Fitting a minibinder to 3-methyl-2-oxobutanoate hydroxymethyltransferase

Burying a greasy surface is usually favorable, but stripping water from a charge is costly unless a polar partner replaces it. This site on 3-methyl-2-oxobutanoate hydroxymethyltransferase posed both problems at once, with aliphatic side chains beside charged ones and loops that mixed lysines with phenylalanines.

The target sequence: MITVNTLQKMKAAGEKIAMLTAYESSFAALMDDAGVEMLLVGDSLGMAVQGRKSTLPVSLRDMCYHTECVARGAKNAMIVSDLPFGAYQQSKEQAFAAAAELMAAGAHMVKLEGGVWMAETTEFLQMRGIPVCAHIGLTPQSVFAFGGYKVQGRGGKAQALLNDAKAHDDAGAAVVLMECVLAELAKKVTETVSCPTIGIGAGADCDGQVLVMHDMLGIFPGKTAKFVKNFMQGHDSVQAAVRAYVAEVKAKTFPAAEHIFAD

The starting 79-residue binder: MAELLRDALADFFGVDRDDPEFQRLARDLERYIERNPEELEAEYRELGPSEFALDAVPSFLIDYAENAPDPRPFQVHFV

All structures and binding effects described here were predicted by computer, and none was measured in a laboratory.

The thing to know about step 1, F13M+E51F+P73M, is that it greatly weakened the predicted interaction. The binder's Phe13 had rested against target Lys223 and Thr224, and its Pro73 had shared a backbone hydrogen bond with that lysine, while its Glu51 was peripheral. The variant could not be placed reliably, so lost aromatic packing and loop stiffness were only possible causes.

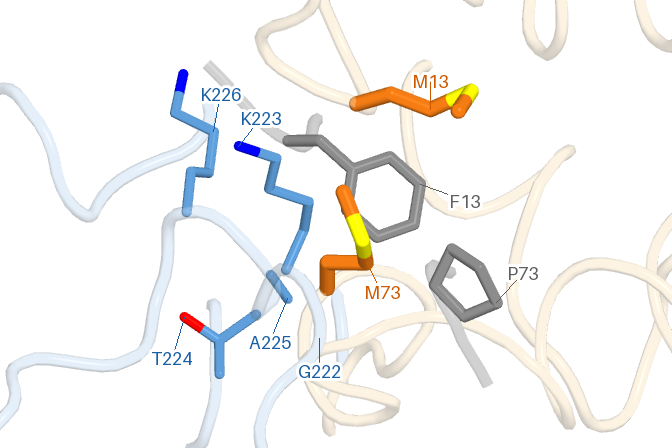
F13M and P73M laid onto the earlier pose near target Lys223 and Thr224, with old side chains gray, new ones orange and target residues blue. Only one of the repeated predictions is pictured each time, with dashes for its possible hydrogen bonds; some don't hold up in repeat predictions, and the text doesn't count them.

Modelling of step 2, F12Y+V79M, placed it about level with the current lead, still the starting design. At the binder's C-terminus, Met79 reached further across the target's strands, adding Thr21, His135, Val210 and Leu211. In binder helix 1, Tyr12 lost the original ring's contact with target Phe227. The effects may have cancelled, and neither mutation was kept.

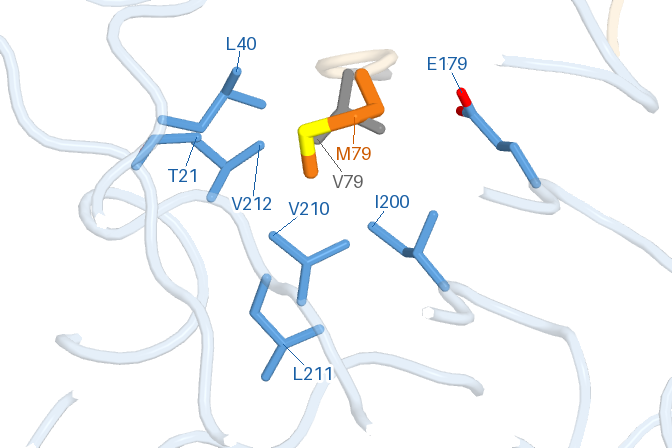
V79M among target Thr21, Leu40, Ile200 and Val210.

The modelled interface after step 3, E51K+P71Q, was plausibly less stable, and the pair was dropped. Binder Glu51 had grazed target Lys157, and binder Pro71 had brushed target Lys53. Neither replacement held a contact. Reversing a charge near a lysine may have hurt, although packing also shifted elsewhere.

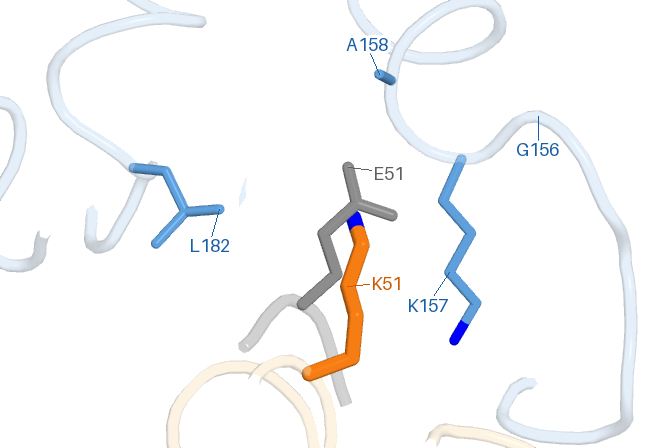
E51K near target Lys157, Ala158 and Leu182.

In step 4, the E66A+V79I variant looked like neither a better nor a worse predicted binder, and was set aside. The binder's larger Ile79 added packing against target Leu177 and Val210 and a backbone hydrogen bond to Lys111. Its Ala66, however, gave up glutamate's hydrogen bond to target Ser54 and contact with Phe144, perhaps offsetting that gain.

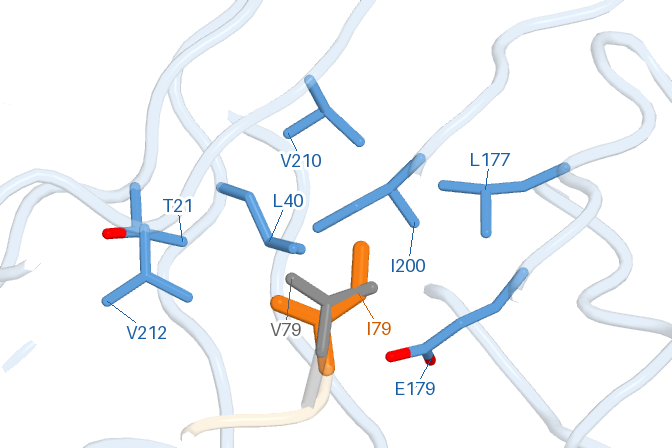
V79I among target Leu40, Leu177, Ile200 and Val210.

Predicted binding under step 5, S59H+Q75M, was improved, making this the current lead. In binder helix 4, His59 lay against target Val143 and Phe146, where serine had hardly reached. In the binder's tail, Met75 kept target Met47 and added Phe220, nonpolar neighbors that suit a thioether better than an amide. Either mutation could have been responsible.

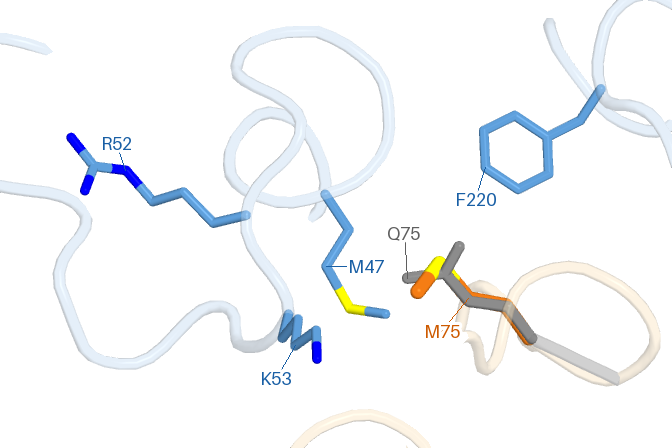
Q75M beside target Met47 and Phe220.

Introduced in step 6, L4H+E39R was a large setback for predicted binding and was discarded. Neither binder position had held the target, and the new Arg39 only skimmed target Gly147 to Tyr149. Binder Val15 and Ser50 lost packing. Histidine may have disturbed helix 1, but the contacts did not establish a cause.

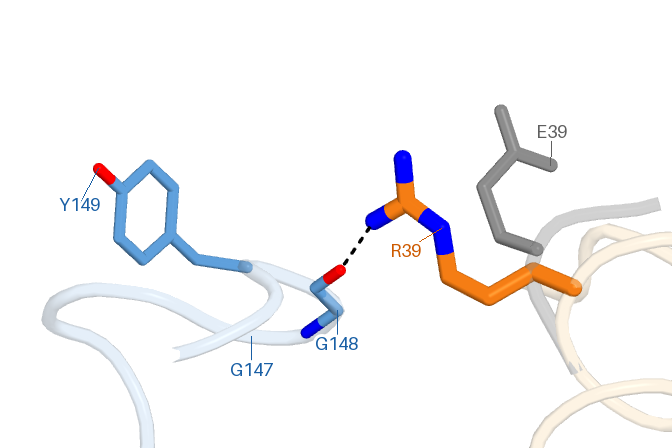
E39R near target Gly147, Gly148 and Tyr149, with the old binder laid onto the new pose.

The main point about step 7, P58T+V79I, is that it strengthened the predicted interaction and became the current lead. Binder Ile79 again added target Leu177 and Val210, this time with binder Glu66 retained. The new Thr58 touched target Leu138 and Cys180 just as proline had, but could supply the backbone NH that proline lacks, possibly steadying helix 4. Their contributions were not separated.

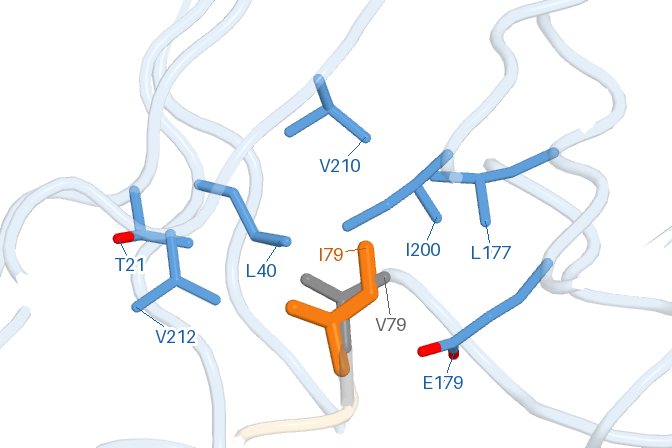
V79I with target Leu177, Glu179 and Val210.

Computation put step 8, E39R+Y44R+I62V, roughly level with the current lead, which stayed. In binder helix 3, Arg39 met target Gly147, while position 44 remained out of contact. Binder Val62 traded target Leu138 and Pro140 for Phe146, apparently an even exchange of nonpolar surface.

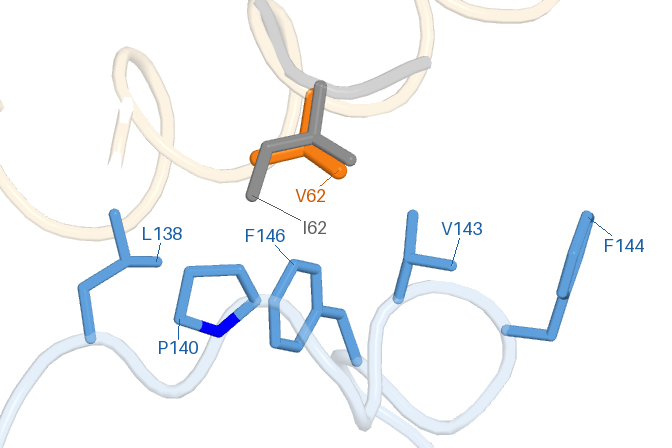
I62V near target Leu138, Pro140, Val143 and Phe146.

After step 9, F12S+E39Q, the computed interface was plausibly less stable, so neither mutation survived. Binder Ser12 kept the backbone hydrogen bond with target Lys226 but lost the ring's packing against Ala225, Phe227 and Phe261. Uncovering that hydrophobic patch probably outweighed the new contact between binder Gln39 and target Gly147.

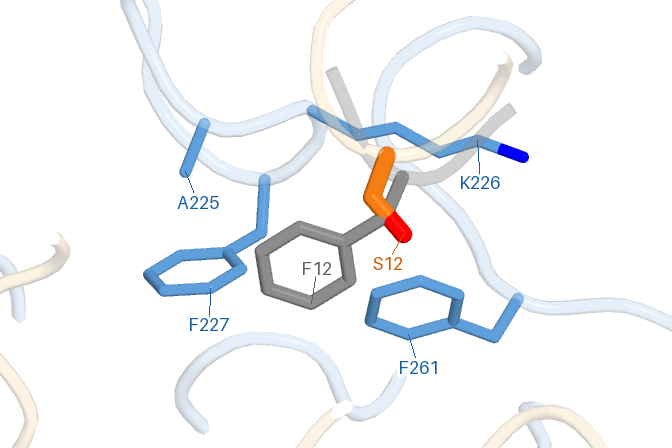
F12S facing target Ala225, Lys226, Phe227 and Phe261.

The G14Q+E39R+L47N variant of step 10 looked like a better predicted binder than the current lead, and replaced it. Binder Gln14 leaned on target Lys226 and hydrogen-bonded to the backbone of Glu258, where glycine had offered nothing. Binder Asn47 kept leucine's contact with target Lys157 and added a bond to its backbone. The new Arg39 had no lasting partner, so the two loop amides seemed the likelier contributors.

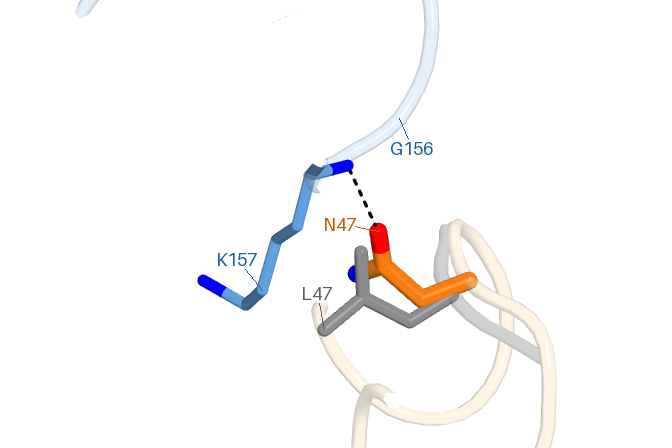
L47N beside target Gly156 and Lys157.

Expected binding under step 11, D11R+R72L+I79K, was severely impaired, and the set was rejected. Binder Arg11 forfeited aspartate's salt bridge with target Lys226. Binder Lys79 lost the packing against target Leu40, Leu177, Ile200 and Val210, an unwelcoming cluster for a charge. Both losses probably mattered more than replacing binder Arg72, which had scarcely met the target.

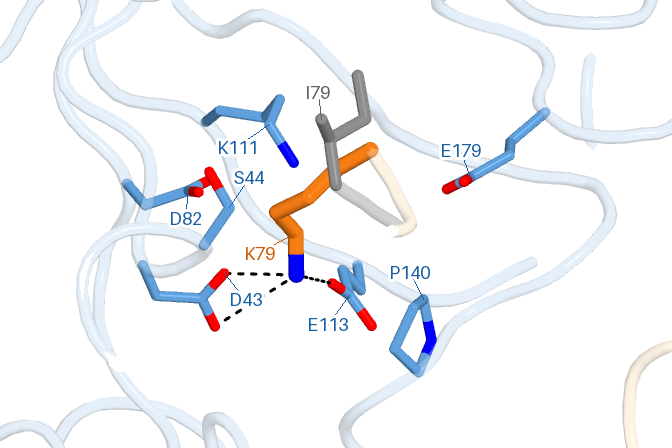
I79K near target Asp43, Asp82, Lys111 and Glu179.

Introduced in step 12, H59I+A68Q+I79V was a major predicted setback and went no further. Binder Val79 lost target Val210 and the backbone bond to Lys111. The binder's Ile59 made no stable contact, its Gln68 preserved a backbone bond to target Lys53, and its Asn47 let go of target Lys157. Earlier leads had tolerated valine, so the size of the drop was not fully explained.

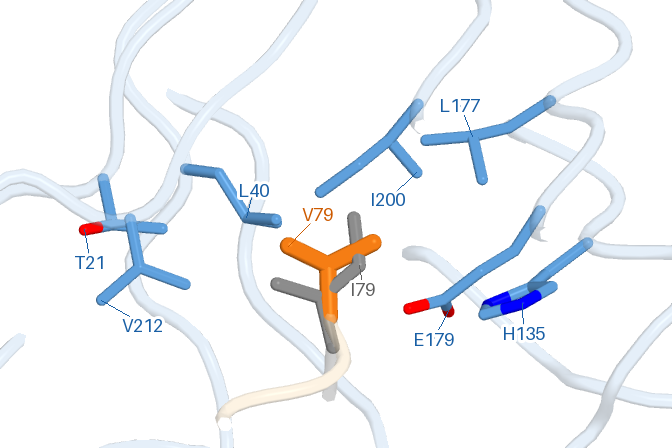
I79V among target Leu40, Leu177 and Ile200.

The thing to know about step 13, I62L+R72S, is that it left the predicted interaction about the same and was not adopted. Binder Leu62 retained isoleucine's partners and added target Phe146, while binder position 72 stayed marginal. The patch seemed to accept several aliphatic shapes.

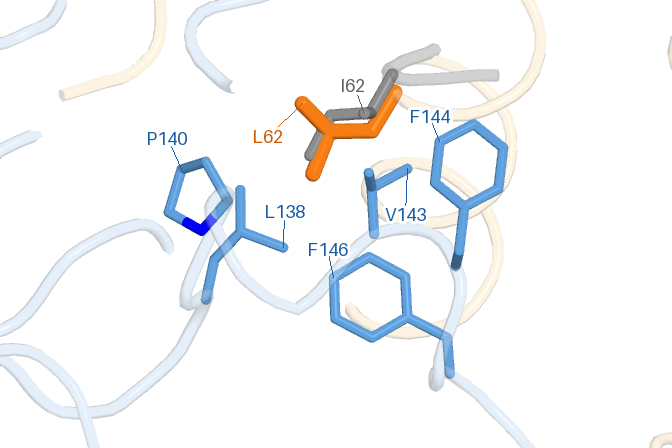
I62L against target Leu138, Pro140, Val143 and Phe146.

Modelling placed step 14, D55W+E66D+P71A, about even with the current lead, which stood. Binder Trp55 exchanged a salt bridge with target Lys157 for added packing against Phe146. Binder Asp66 settled against target Phe144, while binder Ala71 lost target Lys53. Gains and losses apparently balanced.

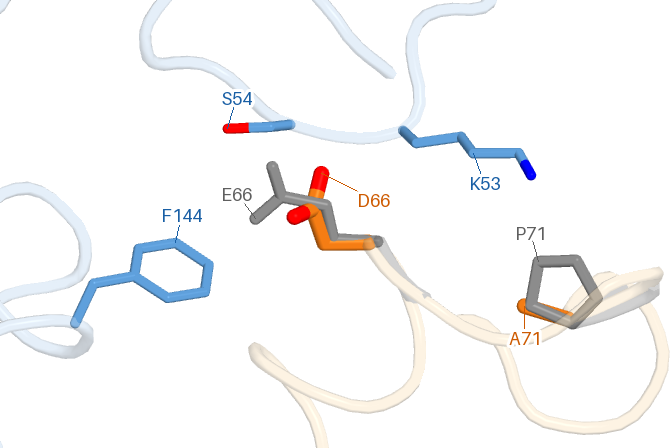
E66D and P71A near target Lys53, Ser54 and Phe144.

The best design overall came from step 10. It carried G14Q+E39R+L47N+P58T+S59H+Q75M+V79I, had a confidently modelled interface, and was predicted to bind far better than the start.

Its sequence: MAELLRDALADFFQVDRDDPEFQRLARDLERYIERNPERLEAEYRENGPSEFALDAVTHFLIDYAENAPDPRPFMVHFI

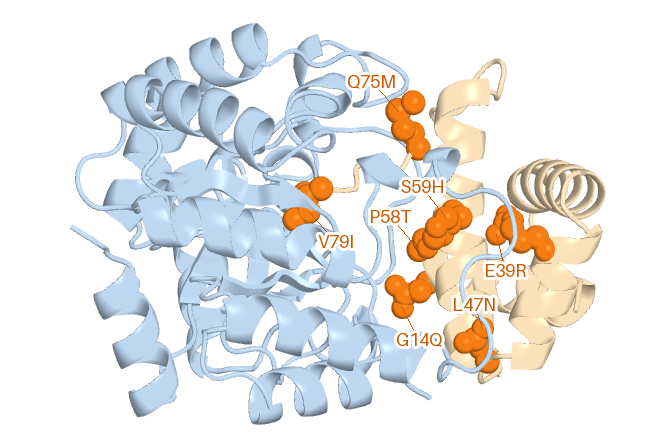
The final complex, with the target pale blue, the binder pale orange and side chains changed from the start as orange spheres.

The predictions favored a binder whose tail ended in a hydrophobic residue, with Ile79 against the target's nonpolar strands and its backbone bonded to target Lys111 and Glu179. Binder Met75, His77 and Phe78 extended that packing, while helix 4 contributed Leu54, Thr58 and an aliphatic residue at 62. In helix 1, they favored Phe12 against the target's phenylalanines and Asp11 opposite target Lys226, with amides at binder loop positions 14 and 47 to reach the target's backbone. Because the mutations came in groups, the warnings remained inferences: avoid a charged side chain at binder position 79, a small polar one at 12 and positive charges at 11 or 51, and be wary of changing binder Leu4, Phe13, His59 or Pro73.